# Designing a minibinder against TsaB

This site on TsaB, the dimerization subunit of a bacterial tRNA threonylcarbamoyltransferase complex, posed a problem of mixed chemistry. Its largely helical surface set hydrophobic side chains among acids and bases, so a binder had to cover nonpolar ground while accommodating charges of both signs.

Target sequence: MLILGVDTSNIFLSFAIERDGALIFTYSEKVPMRHSEVMFLRLRELMHQLDIEFSSLDRIGVSIGPGMFTGLRVGLALAKGIAYSHSIPVVPVNTLDALAHPYLSLYRTVIPITDARRGLLYAAVYQDGGRDSDYLLVTPEGLKDLIPEGALLLGDGLIRYPELVKEGVVIPDPNPIHPEAKTICHLARIGEPVSIDTLEPFYLKKSDAEIDHPEGDETRGPGTGPRDRK

Starting binder, 79 residues: MKIFTKDDIRMYAYIFVEERKNNGEPLSKKVLEEFADQLLESVKKSGDKLDVSDETFKKLARKFAKEIIKDLGLELKED

Backbone model:
Amino acid sequence: MLILGVDTSNIFLSFAIERDGALIFTYSEKVPMRHSEVMFLRLRELMHQLDIEFSSLDRIGVSIGPGMFTGLRVGLALAKGIAYSHSIPVVPVNTLDALAHPYLSLYRTVIPITDARRGLLYAAVYQDGGRDSDYLLVTPEGLKDLIPEGALLLGDGLIRYPELVKEGVVIPDPNPIHPEAKTICHLARIGEPVSIDTLEPFYLKKSDAEIDHPEGDETRGPGTGPRDRK
Amino acid sequence: MKIFTKDDIRMYAYIFVEERKNNGEPLSKKVLEEFADQLLESVKKSGDKLDVSDETFKKLARKFAKEIIKDLGLELKED
């Protein structure tokens, strides 16, 4: 099974190609101005260097977020374009799942934490090899209450909010800020394909869970509700 | 030497249309002509070969973009 994995959930353009569960190639490049033409030209060049046709792909895995919609939409457009032209199944991969996955067999608790901007974080709690929480959009204060002793924390949310790194937690070295494309390939191999006409970035709305901090409620201040009319 | 095929044109046309949809940018005959011209220029700069004439290449790029606009339920505006 030949699988292309794509991640554009952060400032990196990342590709990987897996054949029968084995990584053939992986590529990552920092692209400050994310543009689908640049990404496609890079991928096409790599495919030609490997003597692999797009038509020979069995699946395309693509990171769908949560994350910055502008970056996610570029990777999704790329995956949809290839799938449209060659009738290739596309498997959506949650970005937090992909960040956590390499560590799930190594640590009892894994918490990927990414910057959602405007004082918020994307996160999820994984325990004993599985996801134990909803996908979260929360404040740093609300997230602190979910971090047990011995947890592995990762992601660019730790760069933005270093106060989350309290005594007793573990941080990988290096701290991954985006999923590895090889992990996207692996999750695409075992995941379920979807129709490309329903494939959109994963929109994460504020949870009803009690993980919201009082400061999280303050994000409903100016411009979030009727009482904020000025 | 790598050949920039009809399937490559179709992939680029899809990506182009999808990106404009995502950005809320209009799609018009003039925009499609600009897309076709820019794609041909990029392919020539890359050193890829074409299996069709420049004019046929641009016609295919516009044709595929129009088909994709229709398939996505989008509007092709008049200039």

All structures and binding effects described here were inferred by computation, not observed in experiments.

The binder's first helix lay across the target's Phe40, Leu78, Gly81 and Tyr84, while its N-terminal loop ran past the target's Arg44. Each design was made from, and compared with, the best one so far, called the parent sequence. Mutated positions always belong to the binder.

## 1. Positions 12 and 15

Methionine in place of Tyr12, with histidine in place of Ile15, was predicted to weaken binding greatly. Met12 lost the target's Leu41. His15 left the target's Phe40, Ala77 and Leu78 for Ser36 and Glu37, and a hydrogen bond to Ser36 apparently could not repay the lost nonpolar packing.

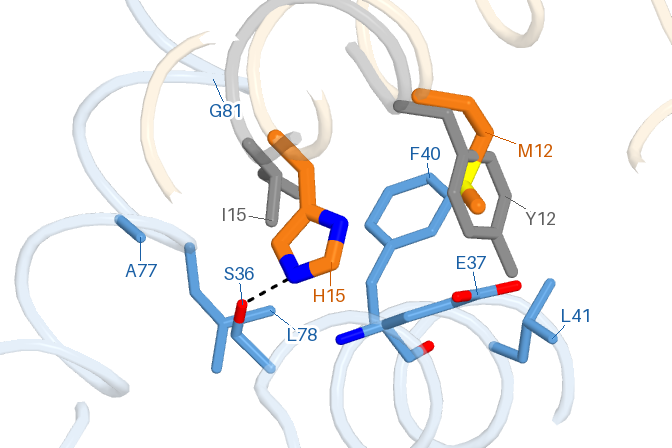
Mutations to Met12 and His15 near target Ser36, Phe40, Leu41 and Leu78, with old side chains gray, new ones orange and target residues blue. The close-ups each come from a single predicted structure, whose polar contacts are dashed; the text goes by what most predictions agree on, which may be fewer bonds.

## 2. Positions 12 and 68

The calculation disfavored isoleucine in place of Tyr12 combined with tryptophan in place of Ile68. Both kept their target partners: Glu37, Phe40 and Leu41 for position 12, and Tyr84 for position 68. Elsewhere, binder Arg10 lost target Tyr84 and binder Met11 lost its backbone hydrogen bond to Ser85, but the contacts did not single out either mutation.

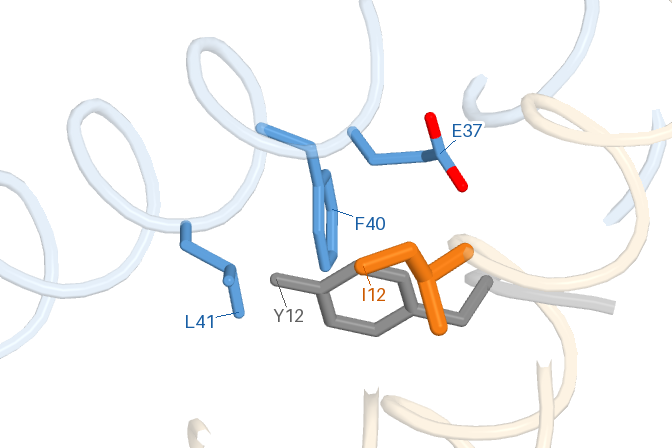
Isoleucine in place of Tyr12, with target Glu37, Phe40 and Leu41.

## 3. Position 12

Glutamate in place of Tyr12 was predicted to be harmful. It still touched the target's Phe40 but lost Leu41 and put a negative charge near Glu37. Repulsion and reduced nonpolar coverage probably both contributed.

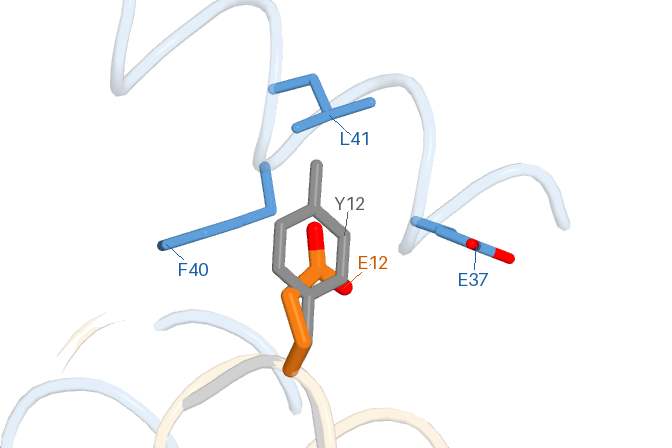
Glutamate in place of Tyr12, with target Glu37, Phe40 and Leu41.

## 4. Positions 10 and 14

With methionine in place of Arg10 and threonine in place of Tyr14, the design was predicted to bind far more weakly. Met10 only grazed the target's Tyr84 and Ser85, against which the arginine had rested. The short threonine kept Gly81 and Tyr84 but no longer reached Lys80. Either change could have loosened this side of the interface.

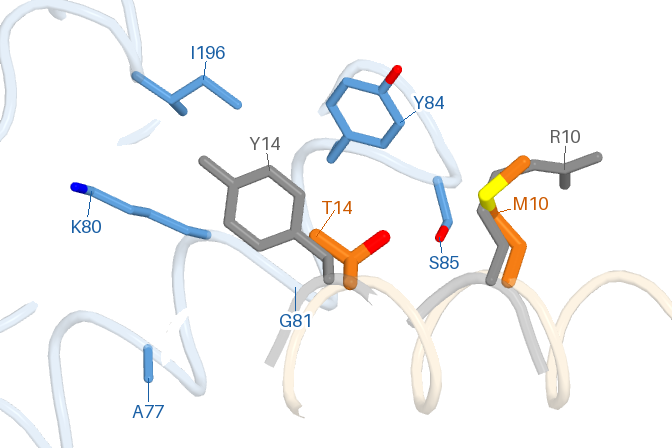
Mutations to Met10 and Thr14, with target Lys80, Gly81, Tyr84 and Ser85.

## 5. Position 18

Aspartate in place of Glu18 was predicted to weaken binding. The glutamate had lain against the target's Ala77 and formed a salt bridge with Lys80. Aspartate, with the same charge but one methylene fewer, hardly reached either, suggesting that length mattered.

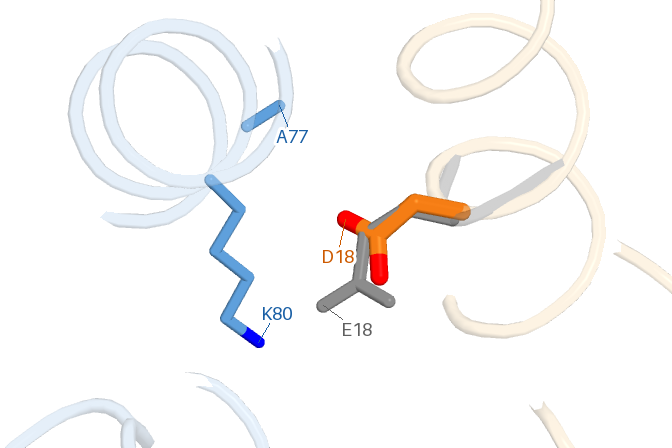
Aspartate in place of Glu18, with target Ala77 and Lys80.

## 6. Positions 4 and 19

Alanine in place of Phe4, together with aspartate in place of Glu19, was predicted to be harmless but no improvement, and was not kept. Ala4 largely gave up the target's Arg44, while Asp19 lost the hydrogen bond to Ser36 and approached the like-charged Glu37. Binder Tyr12 gained contact with Arg44, which may have compensated.

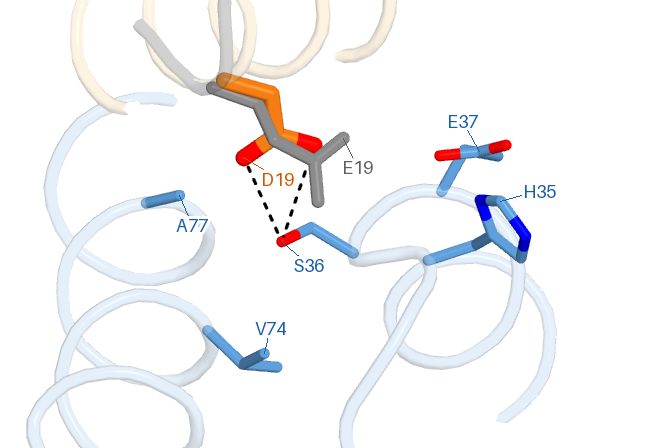
Aspartate in place of Glu19, with target Ser36 and Glu37.

## 7. Positions 2 and 15

Histidine in place of Lys2 and tryptophan in place of Ile15 were together strongly disfavored by the calculation. His2 removed a like-charge approach to the target's Arg44 and hydrogen-bonded to His48, both seemingly benign changes. Trp15 kept the target's Ala77 but traded Phe40 and Leu78 for Ser36 and Glu37, as though the ring could not fit where isoleucine had.

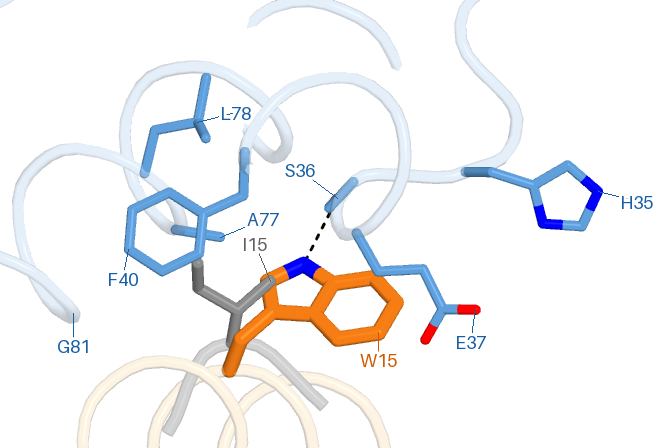
Tryptophan in place of Ile15, with target Ser36, Glu37, Phe40, Ala77 and Leu78.

## 8. Positions 14 and 15

Phenylalanine in place of Tyr14, with glutamate in place of Ile15, was predicted to be very harmful. The binder could not be placed reliably, so its new contacts were unknown. A charge facing the target's Phe40 and Leu78 seemed a likelier cause than a missing hydroxyl, though the two were not tested separately.

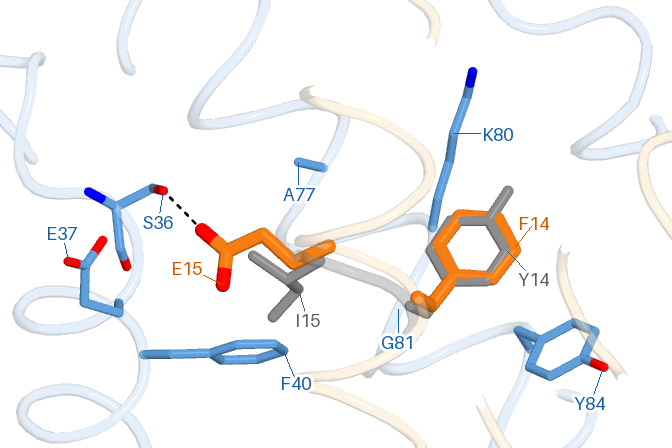
Mutations to Phe14 and Glu15, with target Phe40, Ala77, Lys80 and Tyr84.

## 9. Position 11

A design with tyrosine in place of Met11 was predicted to bind more weakly. The ring gained the target's Leu78 and a hydrogen bond to the Ser36 backbone, but lost Phe54 and His86. Binder Ile15 also came off Phe40, and binder Ile3 and Phe4 came off Arg44, so the added bulk may have displaced its neighbors.

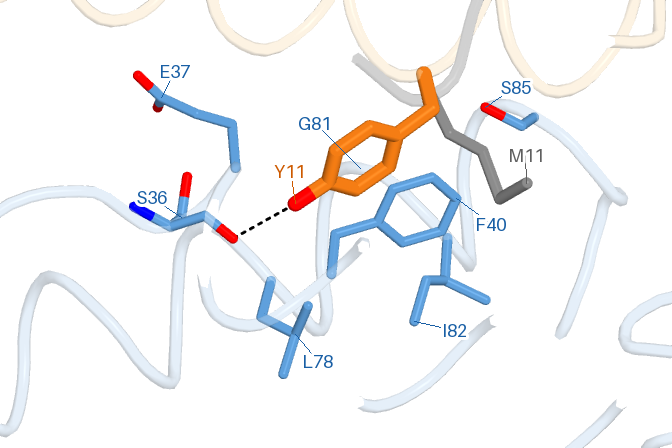
Tyrosine in place of Met11, with target Ser36, Phe40, Leu78 and Ile82.

## 10. Position 46

Arginine in place of Ser46 was predicted to strengthen binding. The serine, on the binder's second helix, had made no lasting contact. Arginine reached the target's Leu41 and formed a salt bridge with Glu45, a plausible fit for a long aliphatic stem with a charged tip. This design became the parent sequence.

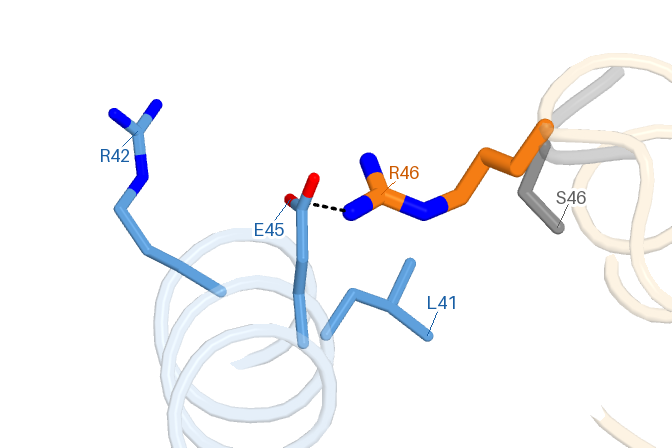
Arginine in place of Ser46, with target Leu41 and Glu45.

## 11. Position 8

The calculation disfavored phenylalanine in place of Asp8. The ring touched the target's Arg44 and Phe54, but the salt bridge to Arg44 was gone, as was binder Ile3's backbone hydrogen bond to it. Polar pairing appeared to suit this arginine better than extra hydrophobic surface.

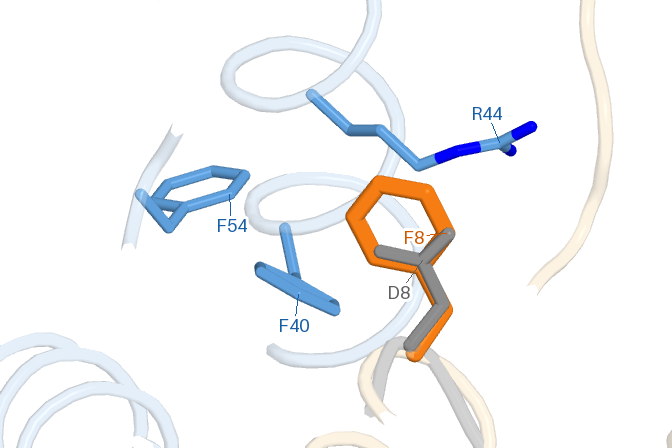
Phenylalanine in place of Asp8, with target Phe40, Arg44 and Phe54.

## 12. Positions 10 and 15

Alanine in place of Arg10, with valine in place of Ile15, was predicted to weaken binding. Ala10 lost the target's Tyr84 and only brushed Ser85. Val15 kept Ser36 and Leu78 and gained Glu37, but lost Phe40. Both shorter side chains gave up an aromatic partner, and either may have been responsible.

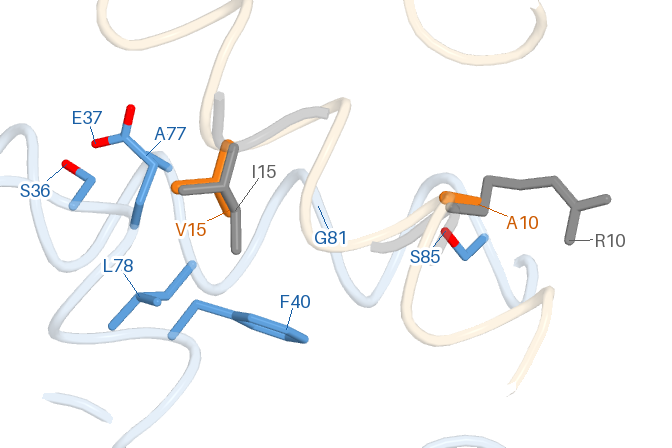
Mutations to Ala10 and Val15, with target Glu37, Phe40, Leu78 and Ser85.

## 13. Positions 11 and 71

With alanine in place of Met11 and tyrosine in place of Asp71, the design was predicted to bind more tightly. Ala11 kept only the target's Phe40, giving up Phe54, Gly81, Ile82, Ser85 and His86. Tyr71, on the third helix, packed against the target's Tyr84, to which the aspartate had hydrogen-bonded. Aromatic packing or relief of crowding might have helped, but the contacts did not settle which. Both mutations joined Arg46 in the parent sequence.

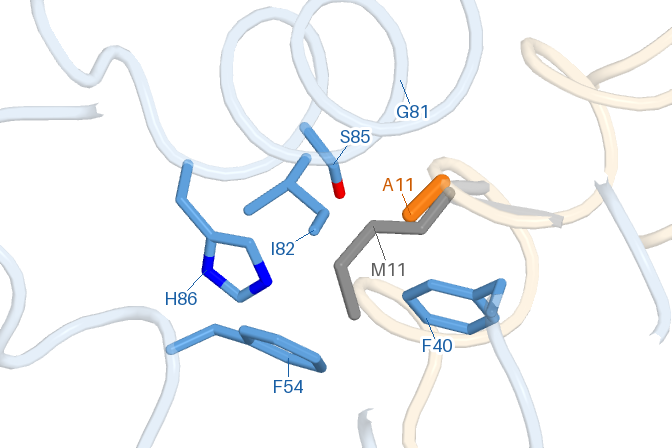
Alanine in place of Met11, with target Phe40, Phe54, Ile82 and His86.

## 14. Position 18

Glutamine in place of Glu18 was predicted to leave binding about the same, and was not kept. It lost the salt bridge to the target's Lys80 but stayed on Ala77. Taken with the aspartate result, this suggested that reach mattered more than charge.

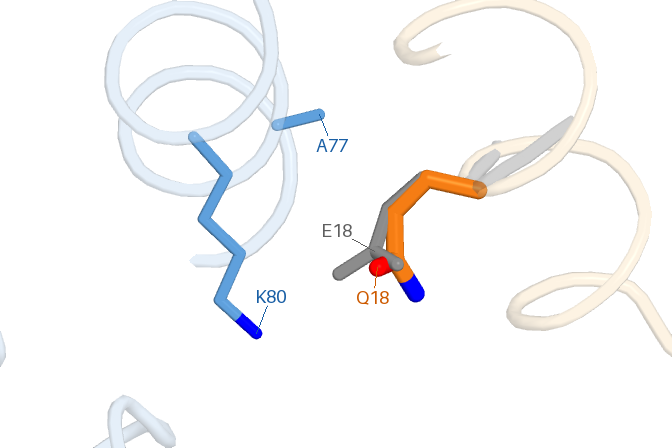
Glutamine in place of Glu18, with target Ala77 and Lys80.

## 15. Positions 4 and 8

Glutamate in place of Phe4, combined with phenylalanine in place of Asp8, was predicted to weaken binding severely. No trustworthy arrangement of the complex emerged. The mutations removed a ring that had lain on the target's Leu41 and Arg44, and the Asp8 salt bridge to Arg44. Phe8 had already been disfavored alone, and Glu4 may have compounded the loss.

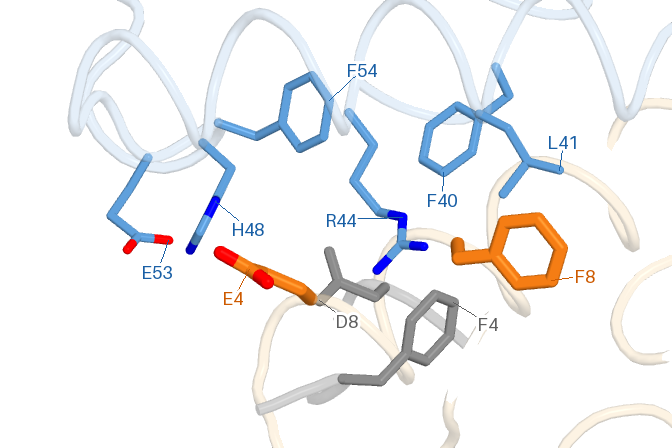
Mutations to Glu4 and Phe8, with target Leu41, Arg44 and Phe54.

## 16. Positions 4 and 22

The calculation strongly disfavored lysine in place of Phe4 together with aspartate in place of Asn22. Asp22 kept the same contacts with the target's Arg73. Lys4 left Leu41 and Arg44 for a salt bridge with the target's Glu53, while binder Lys2 lost His48 and binder Ile3 lost Arg44. Since alanine had been tolerated at position 4, the charge may have pulled the loop away, though Asp22 could not be cleared.

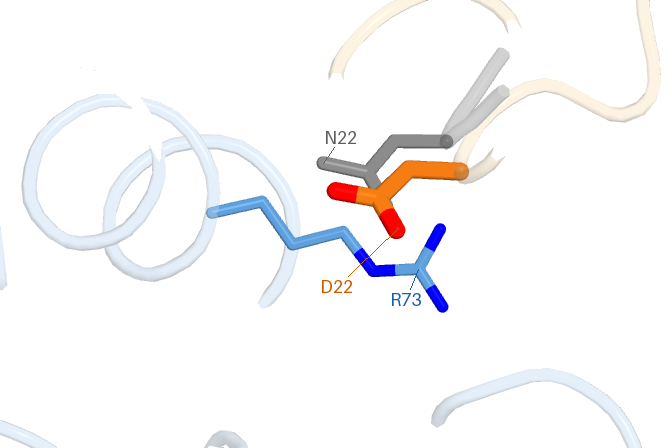
Aspartate in place of Asn22, with target Arg73.

## 17. Position 7

Lysine in place of Asp7 was predicted to be neutral, and the parent sequence stood. The backbone hydrogen bond to the target's Ser85 and the packing against His86 both survived the charge reversal, suggesting that neither depended on the side chain's charge.

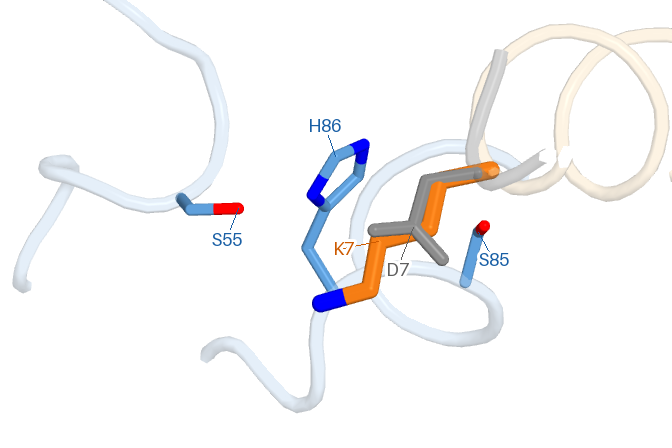
Lysine in place of Asp7, with target Ser85 and His86.

## 18. Positions 2 and 3

Histidine in place of Lys2, with tyrosine in place of Ile3, made little difference to predicted binding and was not adopted. His2 lost a salt bridge with the target's Glu53 but stayed against His48, and Tyr3 kept the backbone hydrogen bond to Arg44. This tolerance of His2 pointed toward Trp15 as the problem in design 7.

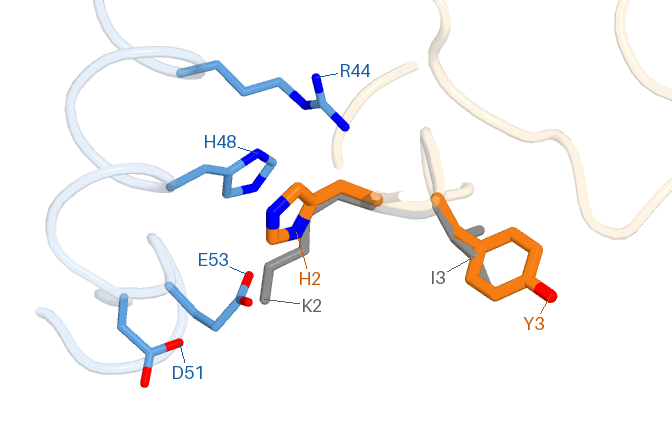
Mutations to His2 and Tyr3, with target Arg44, His48 and Glu53.

## The best design

Design 13, carrying Ala11, Arg46 and Tyr71, was the best overall. Its interface was modelled with confidence, and it was predicted to bind more tightly than the starting binder.

Final sequence: MKIFTKDDIRAYAYIFVEERKNNGEPLSKKVLEEFADQLLESVKKRGDKLDVSDETFKKLARKFAKEIIKYLGLELKED

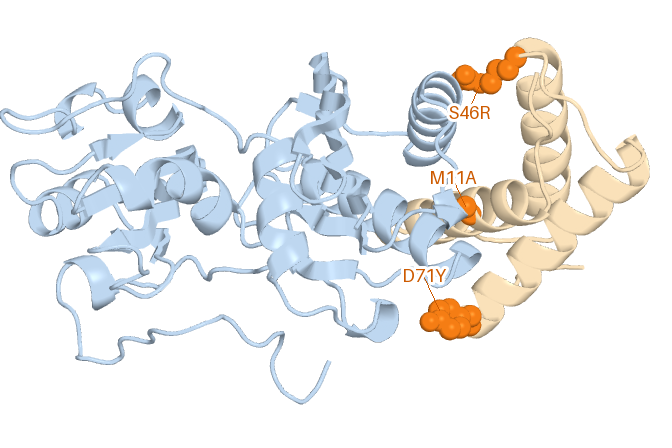
The final complex, with the target pale blue, the binder pale orange and the side chains that differ from the start shown as orange spheres.

## What this target wants

The predictions favored a first helix with a medium-sized hydrophobic residue at position 15, facing the target's Phe40, Ala77 and Leu78. Every design that replaced Ile15 was disfavored, though each carried a second mutation. Tyr12 was best left on the target's Phe40 and Leu41, and an acid there, near Glu37, was disfavored. Arg10 and Tyr14 appeared worth keeping against the target's Tyr84, also on evidence from paired mutations. Position 18 seemed to need the length of glutamate or glutamine.

Around that core, the calculation favored aspartate at position 8 for the target's Arg44, arginine at 46 for Leu41 and Glu45, and alanine at 11 paired with tyrosine at 71 against Tyr84. Positions 2, 3 and 7 tolerated the changes in designs 17 and 18. The predictions argued against aromatic rings at positions 8 and 11 and, less certainly, against bulky or polar residues at 15 and a charge of either sign at 4.